# A nanobody against a DUF3343 protein from Veillonella

The nanobody covered a mostly helical surface of its target, a DUF3343 domain-containing protein from Veillonella. The patch combined a long helix with the end of another helix and an adjoining loop, and mixed acidic side chains with hydrophobic ones.

Target sequence: YYKSVRYYGFYCRRKFSEIIMDIVILFTSYYFADKTDKILTKEGLDFKLIPVPTEISDACGLAIRIKPELLTSVQQIMEENRISSSHIYYYEKGKKPILYK

Starting nanobody: EVKLVESGGGLVQPGGSLRLSCAASGSISLFYRVGWYRQTPGKQRDLVADIYSNGSTEYGDSVKGRFTISRDNTKNTVYLQMNSLKPEDTAVYYCYGRFSLKIAYWGQGTQVTVSS

Here is the predicted structure of the unmutated complex.
Amino acid sequence: YYKSVRYYGFYCRRKFSEIIMDIVILFTSYYFADKTDKILTKEGLDFKLIPVPTEISDACGLAIRIKPELLTSVQQIMEENRISSSHIYYYEKGKKPILYK
Amino acid sequence: EVKLVESGGGLVQPGGSLRLSCAASGSISLFYRVGWYRQTPGKQRDLVADIYSNGSTEYGDSVKGRFTISRDNTKNTVYLQMNSLKPEDTAVYYCYGRFSLKIAYWGQGTQVTVSS
Repeated sequence: YYKSVRYYGFYCRRKFSEIIMDIVILFTSYYFADKTDKILTKEGLDFKLIPVPTEISDACGLAIRIKPELLTSVQQIMEENRISSSHIYYYEKGKKPILYK
Repeated sequence: EVKLVESGGGLVQPGGSLRLSCAASGSISLFYRVGWYRQTPGKQRDLVADIYSNGSTEYGDSVKGRFTISRDNTKNTVYLQMNSLKPEDTAVYYCYGRFSLKIAYWGQGTQVTVSS
């Protein structure tokens, strides 16, 4: 019983305290970052235009930060508008970023 | 694949209220814009209400002040509260979800009839 309760409790804890990381999309140019910002603003998406986080790169640049559930929609919108991105990361401030692809 | 299913339609007297629900079989959070259109026979679908992922809303002129759109992402559901209903509100109400500039999904519709 102790092992079963301990294991099951651990699984339940992971389910309820799931870590939610945001998505950060980097662009191949400032032009594409600006274009994406304008499109997503006009369409009312929940996003932020940010400087590229230092956890990802020391290079100067602009990125967008979104909740993970919007990634596929944003990627489709970018495809429809021929917007090129460079890299996409799972991001949490102060943590090492995880490359999405 | 995402399926949208409307409910809450029916017959109501003028001045009455109804609450429509739209349940998504997938995650409603995949849509950056969800809302309601309505259609009367022989006419095009008209915007009733939208809610965007940033929380902003828009309403058709004829329903502004009487209808309220909201959503509950934890229940995967969008609601339309319809107050002060008029015979002119009689229509089939369609839920929709917008995935991209070119891709949207529609429910099958629910009938709302306002009559004495």

On the target, the long helix contributed E69, L70, T72, S73, Q76, I77, E80 and N81, while E43 led into the loop of G44, L45 and D46. Numbering is sequential along each chain and follows no antibody scheme. Below, edited residues always belong to the binder, and the residues they touch belong to the target. All structures and binding outcomes here came from computation, not experiment.

## CDR1 and CDR3 along the long helix

The first variant was S29R+F99L. In the starting design, S29 of CDR1 rested on target E69, and F99 of CDR3 lay across T72, S73 and Q76, with a backbone hydrogen bond to S73. The pair was predicted to improve binding and became the running best. R29 still touched E69. L99 kept T72 and the backbone bond but gave up the other packing, and binder I103 lost its packing against Q76. Positive charge near E69 or a smaller side chain against the helix may have helped.

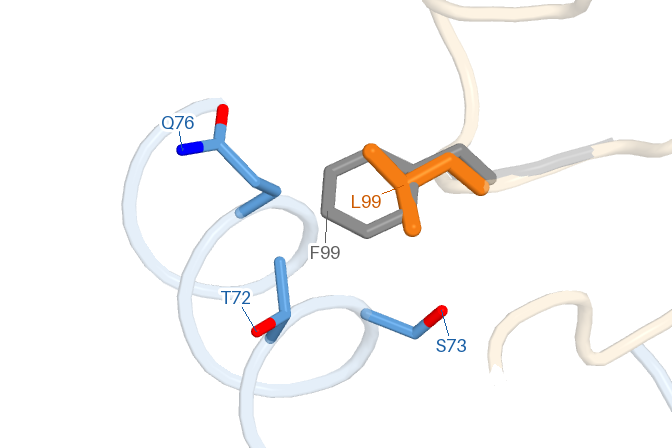
F99L beside target T72, S73 and Q76, with the old side chain in gray, the new one in orange and target residues in blue. Each close-up shows one of several predicted models, with close polar atoms joined by dashes; some don't hold up in repeat predictions, and the text doesn't count them.

Next came L30I+Y52K. L30 of CDR1 bonded to S73 through its backbone, and Y52 of CDR2 leaned on E43 and G44. Predicted binding improved, and both edits were carried forward. I30 kept the backbone bond, while K52 packed against G44 only. Lysine may suit this acidic neighborhood, but it formed no salt bridge, and neither edit was tested alone.

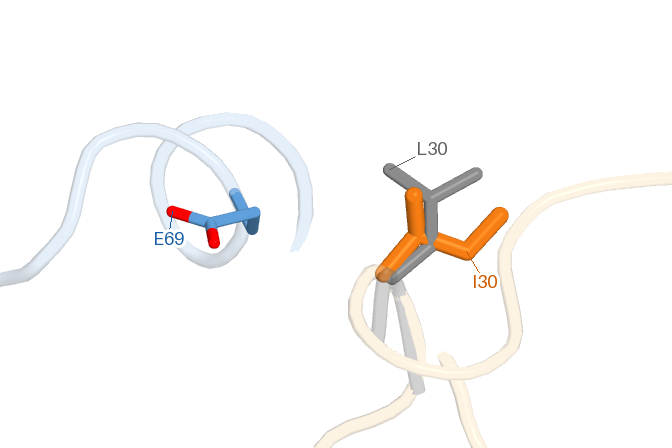
L30I near target E69.

## CDR2 at the target loop

S53Y+N54R+K102A altered two loops. In CDR2, S53 and N54 each made a backbone-to-backbone hydrogen bond with G44. S53 also bonded to the D46 backbone and touched L70, while N54 packed against G44. In CDR3, K102 met E80 through packing and a backbone bond.

This variant was expected to be a far weaker binder than the running best. Y53 touched D46, K67 and L70 and hydrogen-bonded to E69, R54 formed a salt bridge with D46, and A102 kept only its backbone bond. Both backbone bonds to G44 were gone, which suggests that the new side-chain contacts could not replace close pairing of the main chains.

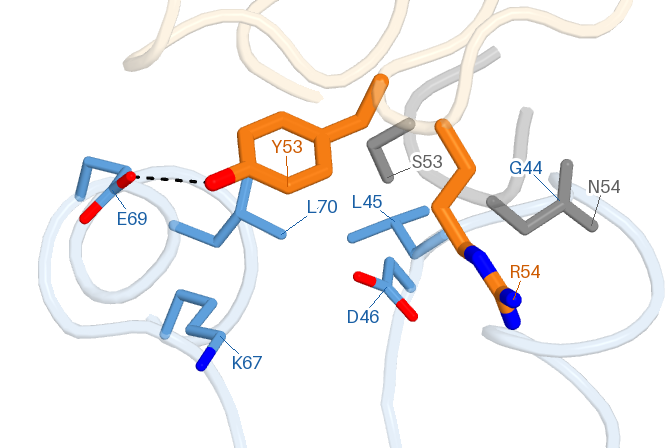
S53Y+N54R among target G44, D46, K67, E69 and L70.

K52R+S53L replaced the lysine resting on G44 and the serine bonded to the target loop. It was predicted to impair binding severely. R52 only grazed E43 and G44, L53 kept the L70 contact without either hydrogen bond, and the unedited binder N54 lost its bond to G44. A bulkier residue at 53 may have pushed the loops apart.

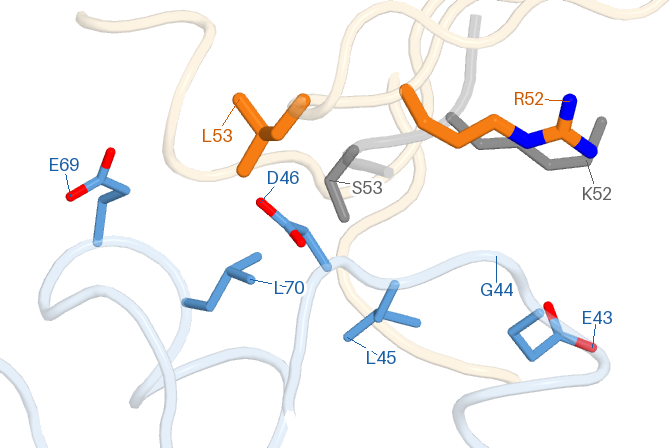
K52R+S53L with target E43, G44, D46 and L70.

## Polar contacts across the three CDRs

In Y32N+S100R, the edits fell on CDR1 and CDR3. Y32 had hydrogen-bonded to E43 and packed against E43, L45 and I77, while S100 had touched Q76 and hydrogen-bonded to E80. Predicted binding was greatly reduced. The complex could not be modelled reliably, so new contacts were unknown. Asparagine probably could not span the surface that tyrosine covered, and arginine may have been too large despite the nearby negative charge.

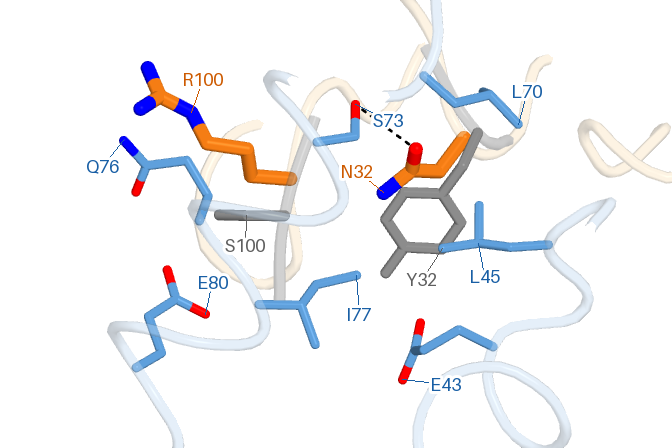
Y32N+S100R with target E43, L45, Q76, I77 and E80.

S53G+S100T changed two serines, one facing G44, D46 and L70 and the other facing Q76 and E80. The pair was expected to reduce affinity sharply, and no dependable binding geometry emerged. Glycine removes a hydroxyl and loosens the backbone, whereas threonine keeps the hydroxyl but adds a methyl branch. Either could upset a closely fitted hydrogen bond.

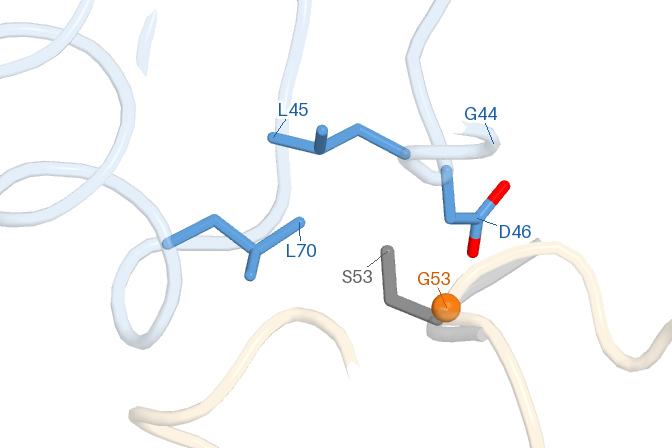
S53G beside target G44, L45, D46 and L70.

R33N+S100N replaced the CDR1 arginine that formed a salt bridge with E43, along with the serine bonded to E80. A much weaker binder was expected, and its placement on the target was uncertain. Neutral asparagine cannot form that salt bridge, and at 100 it is longer than serine, so either edit could have been responsible.

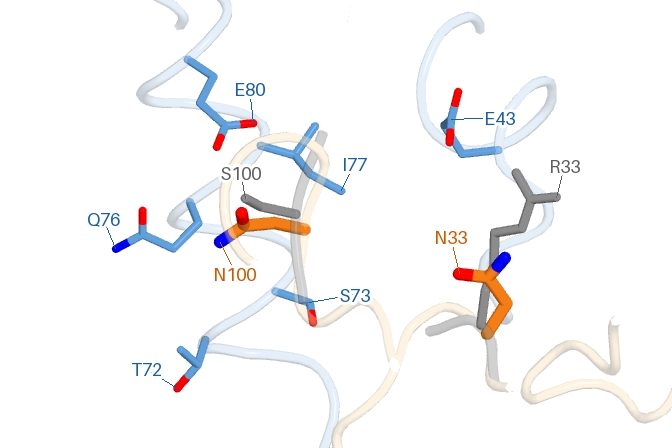
R33N+S100N laid onto the earlier design's pose, with target E43, Q76 and E80.

S53R+L99F put arginine in place of the serine at the target loop and restored phenylalanine where leucine touched T72 and bonded to S73. Predicted binding fell steeply. R53 gained a salt bridge with E69 and still touched L70, and F99 again spread over T72, S73 and Q76. However, binder positions 53 and 54 lost their hydrogen bonds to the target loop, and I30 lost its bond to S73. Once more, a new salt bridge apparently failed to make up for lost backbone bonds.

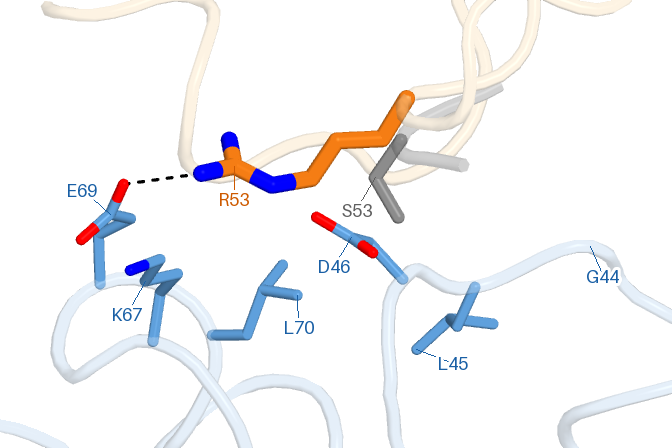
S53R among target G44, D46, E69 and L70.

## Around target E43 and its neighbors

I30K+R33K placed two lysines in CDR1, where I30 made a backbone bond to S73 and R33 paired with E43. Predicted binding was essentially unchanged, and the running best stayed as it was. Both interactions survived, plausibly because a backbone bond needs no particular side chain and lysine carries the same charge as arginine.

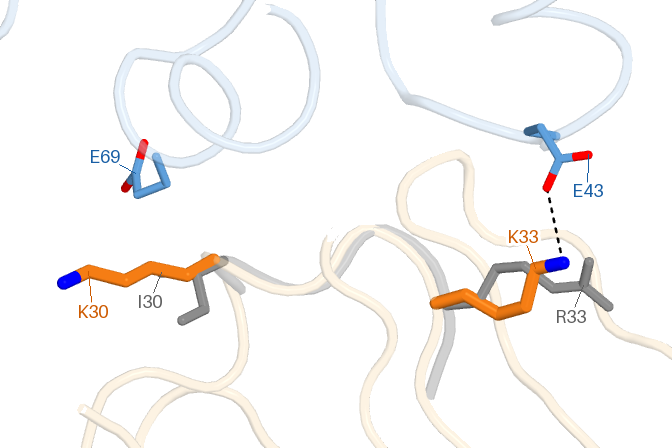
I30K+R33K with target E43 and E69.

R33K+T57I+I103T made one edit in each CDR. R33 held the salt bridge to E43, T57 had no lasting target contact, and I103 only brushed Q76 and E80. The combination was expected to enhance affinity and became the running best. K33 kept the salt bridge and also packed against E43, and binder S100 gained a hydrogen bond to Q76. I57 still had no steady partner, and T103 remained peripheral. The added contacts may explain the gain, but no single edit can be credited.

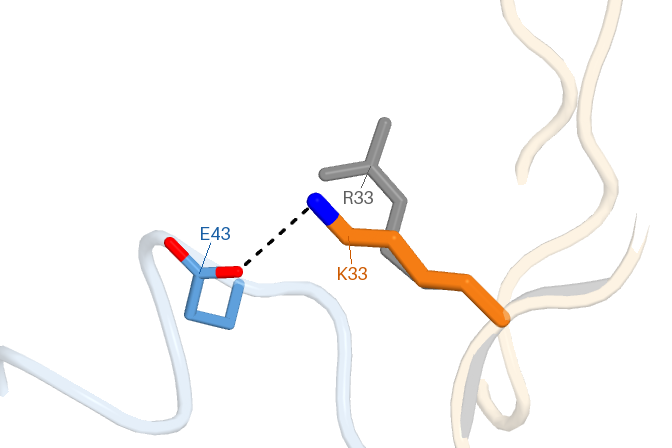
R33K beside target E43.

Y32N+S53A+N54L replaced the tyrosine lying on E43, L45 and I77 and both CDR2 residues paired with G44. Compared with the new running best, it was predicted to impair binding heavily, and it yielded no trustworthy model of the complex. Losing the aromatic ring and two polar side chains probably weakened neighboring parts of the interface together.

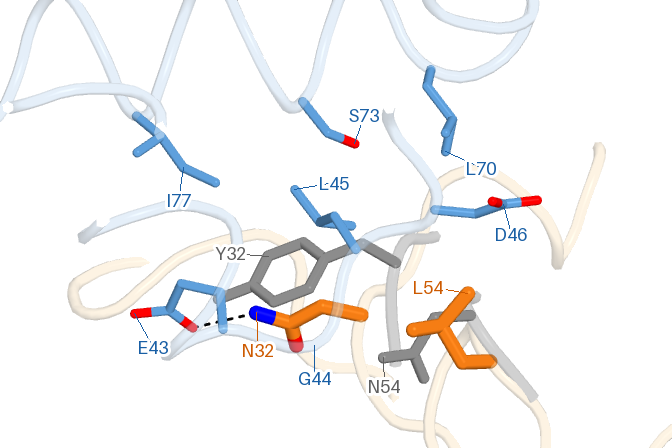
Y32N+N54L with target E43, G44, L45, D46 and I77.

K52R+K102R exchanged the lysine on G44 and the lysine on E80 for arginines. Expected affinity stayed about the same, and the edits were not kept. Each arginine reproduced the earlier contacts, including the backbone bond to E80, so either long, positive side chain seemed acceptable. This also points to S53L as the likelier cause of the loss in K52R+S53L.

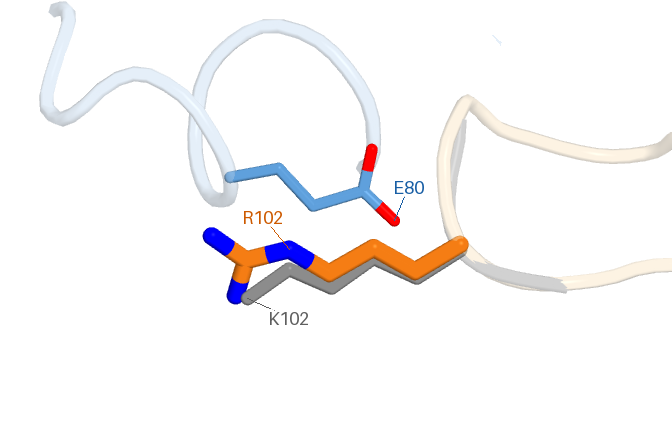
K102R beside target E80.

## Between the target loop and the long helix

S53H+S100T returned to the serine bonded to G44 and D46 and the serine now bonded to both Q76 and E80. A large reduction in binding was predicted, with no reliable pose from which to read contacts. The histidine ring or the threonine branch may have crowded its site. Since S100T appeared only alongside edits at 53, its own cost remained unknown.

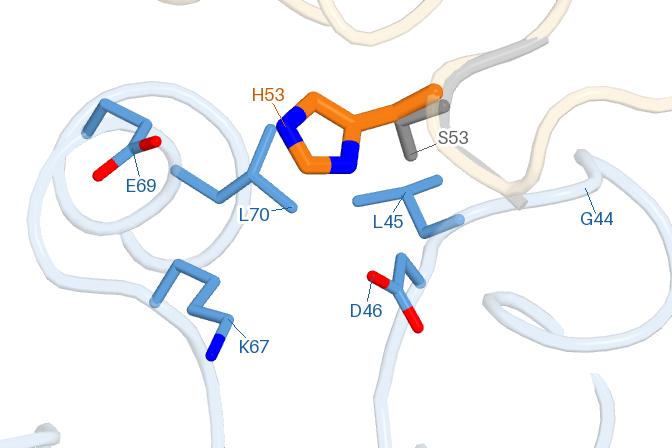
S53H laid onto the earlier design's pose, with target G44, D46, E69 and L70.

In K52T+L99F, the outgoing lysine touched G44, and the outgoing leucine packed against T72 and Q76 and bonded to S73. The variant was expected to be a weaker binder. T52 added a hydrogen bond to the G44 backbone, and F99 added packing against S73. Elsewhere, binder I30 lost its bond to S73, K33 its packing against E43, and S53 its backbone bond to G44. The local gains may have come at the price of a shifted fit.

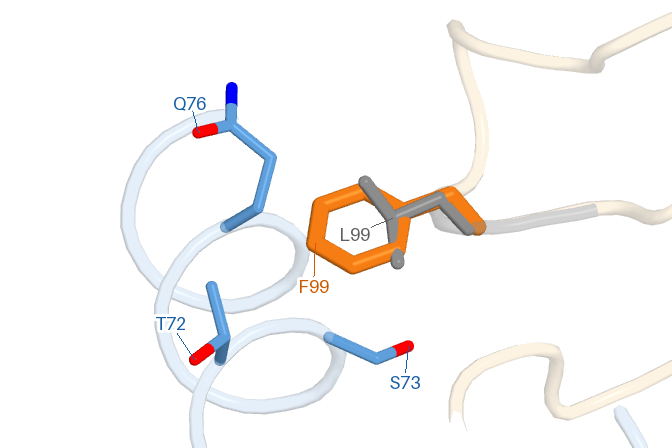
L99F against target T72, S73 and Q76.

Y32L+R98S changed the tyrosine that bonded to E43 and covered L45 and I77, plus a CDR3 arginine that scarcely reached S73. Predicted binding was reduced. L32 preserved the packing but could not make the hydrogen bond, and S98 had no stable contact. Binder S53 gained a bond to the G44 backbone, but I30 lost its bond to S73, K33 its packing against E43, and L99 its contact with T72. Leucine seemed to do only part of tyrosine's job, though the lost charge at 98 may also have mattered.

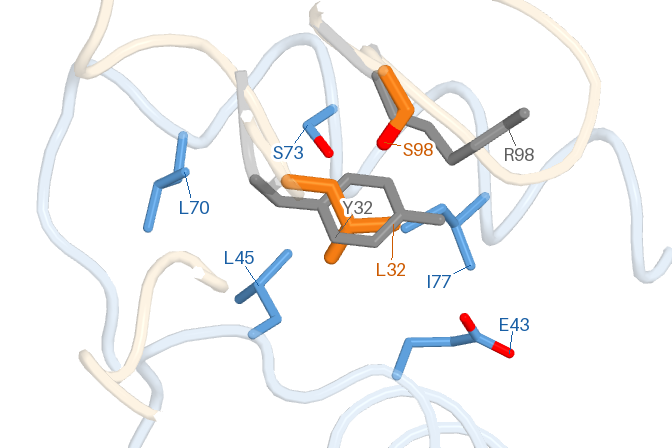
Y32L+R98S with target E43, L45, S73 and I77.

## CDR3 from target T72 to E80

L99F+T103S edited the leucine on T72 and Q76 and a threonine in faint contact with Q76 and E80. It was expected to reduce affinity. F99 kept the backbone bond and packed against T72, S73 and Q76, while S103 just skimmed E80. These contacts do not explain the loss. Still, every variant that restored F99 fared worse, which suggests a preference for leucine, although that edit was never isolated.

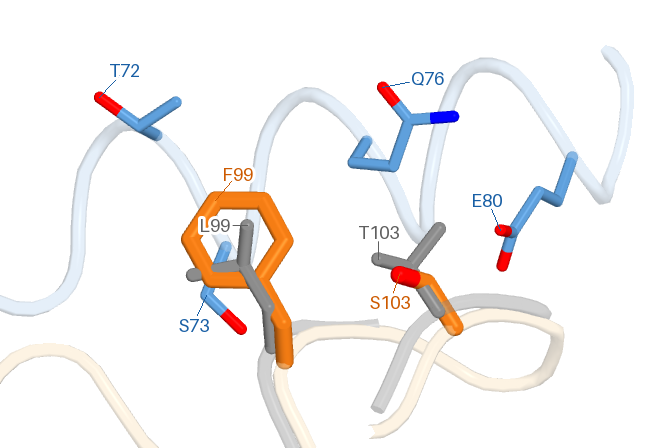
L99F+T103S with target T72, S73, Q76 and E80.

S53R+L101N+K102Y combined an edit to the serine at the target loop with two in CDR3. L101 had packed against E43 and I77, K102 had packed against E80, and both had made backbone bonds to E80. The edits were predicted to impair binding greatly, and the nanobody could not be placed with confidence. Polar asparagine probably suited I77 poorly, but S53R had already accompanied a large loss, and the effect of Y102 could not be separated.

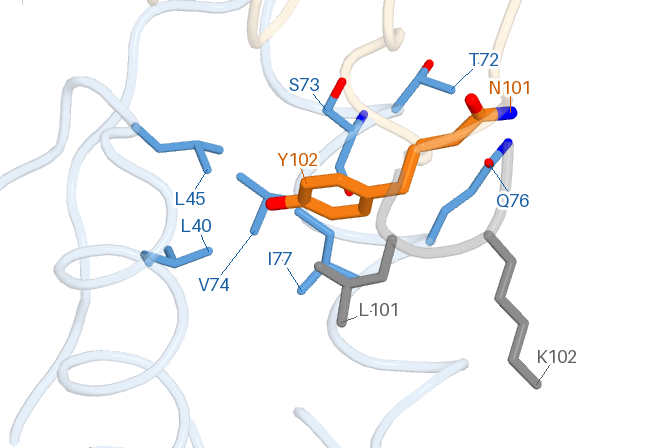
L101N+K102Y laid onto the earlier design's pose, with target L40, L45, S73, Q76 and I77.

## What this surface wants from a binder

The best design overall carried S29R+L30I+R33K+Y52K+T57I+F99L+I103T. It was expected to be a much stronger binder than the starting nanobody, and its interface was modelled with confidence.

Final nanobody: EVKLVESGGGLVQPGGSLRLSCAASGSIRIFYKVGWYRQTPGKQRDLVADIKSNGSIEYGDSVKGRFTISRDNTKNTVYLQMNSLKPEDTAVYYCYGRLSLKTAYWGQGTQVTVSS

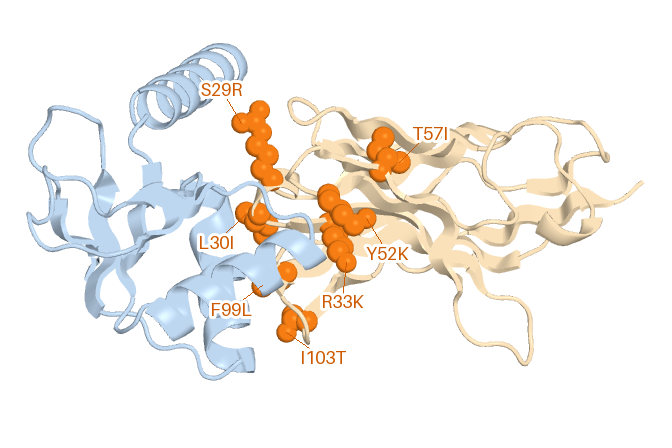
The whole final complex, with the target in pale blue, the binder in pale orange and side chains that differ from the start as orange spheres.

In CDR1, the predictions favored tyrosine at 32, whose ring covered target L45 and I77 and which also hydrogen-bonded to E43. They favored a positive residue at 33 to pair with E43, and both lysine and arginine made that bridge. R29 lay against target E69, while position 30 bonded through its backbone and tolerated different side chains.

In CDR2, they favored keeping S53 and N54 paired with the backbone of the target loop, with lysine or arginine at 52. In CDR3, they favored leucine at 99 against the long helix, a small hydroxyl-bearing serine at 100 for target Q76 and E80, hydrophobic L101 on I77, and lysine or arginine at 102 alongside E80.

The predictions argued against replacing binder S53 or S100, since every variant that did so suffered a large loss. They also disfavored removing the tyrosine at 32, neutralizing 33 and restoring phenylalanine at 99. Because edits always came in groups, these preferences remain inferences. On this acidic surface, predicted binding was best served by positive charge that left the existing backbone hydrogen bonds intact.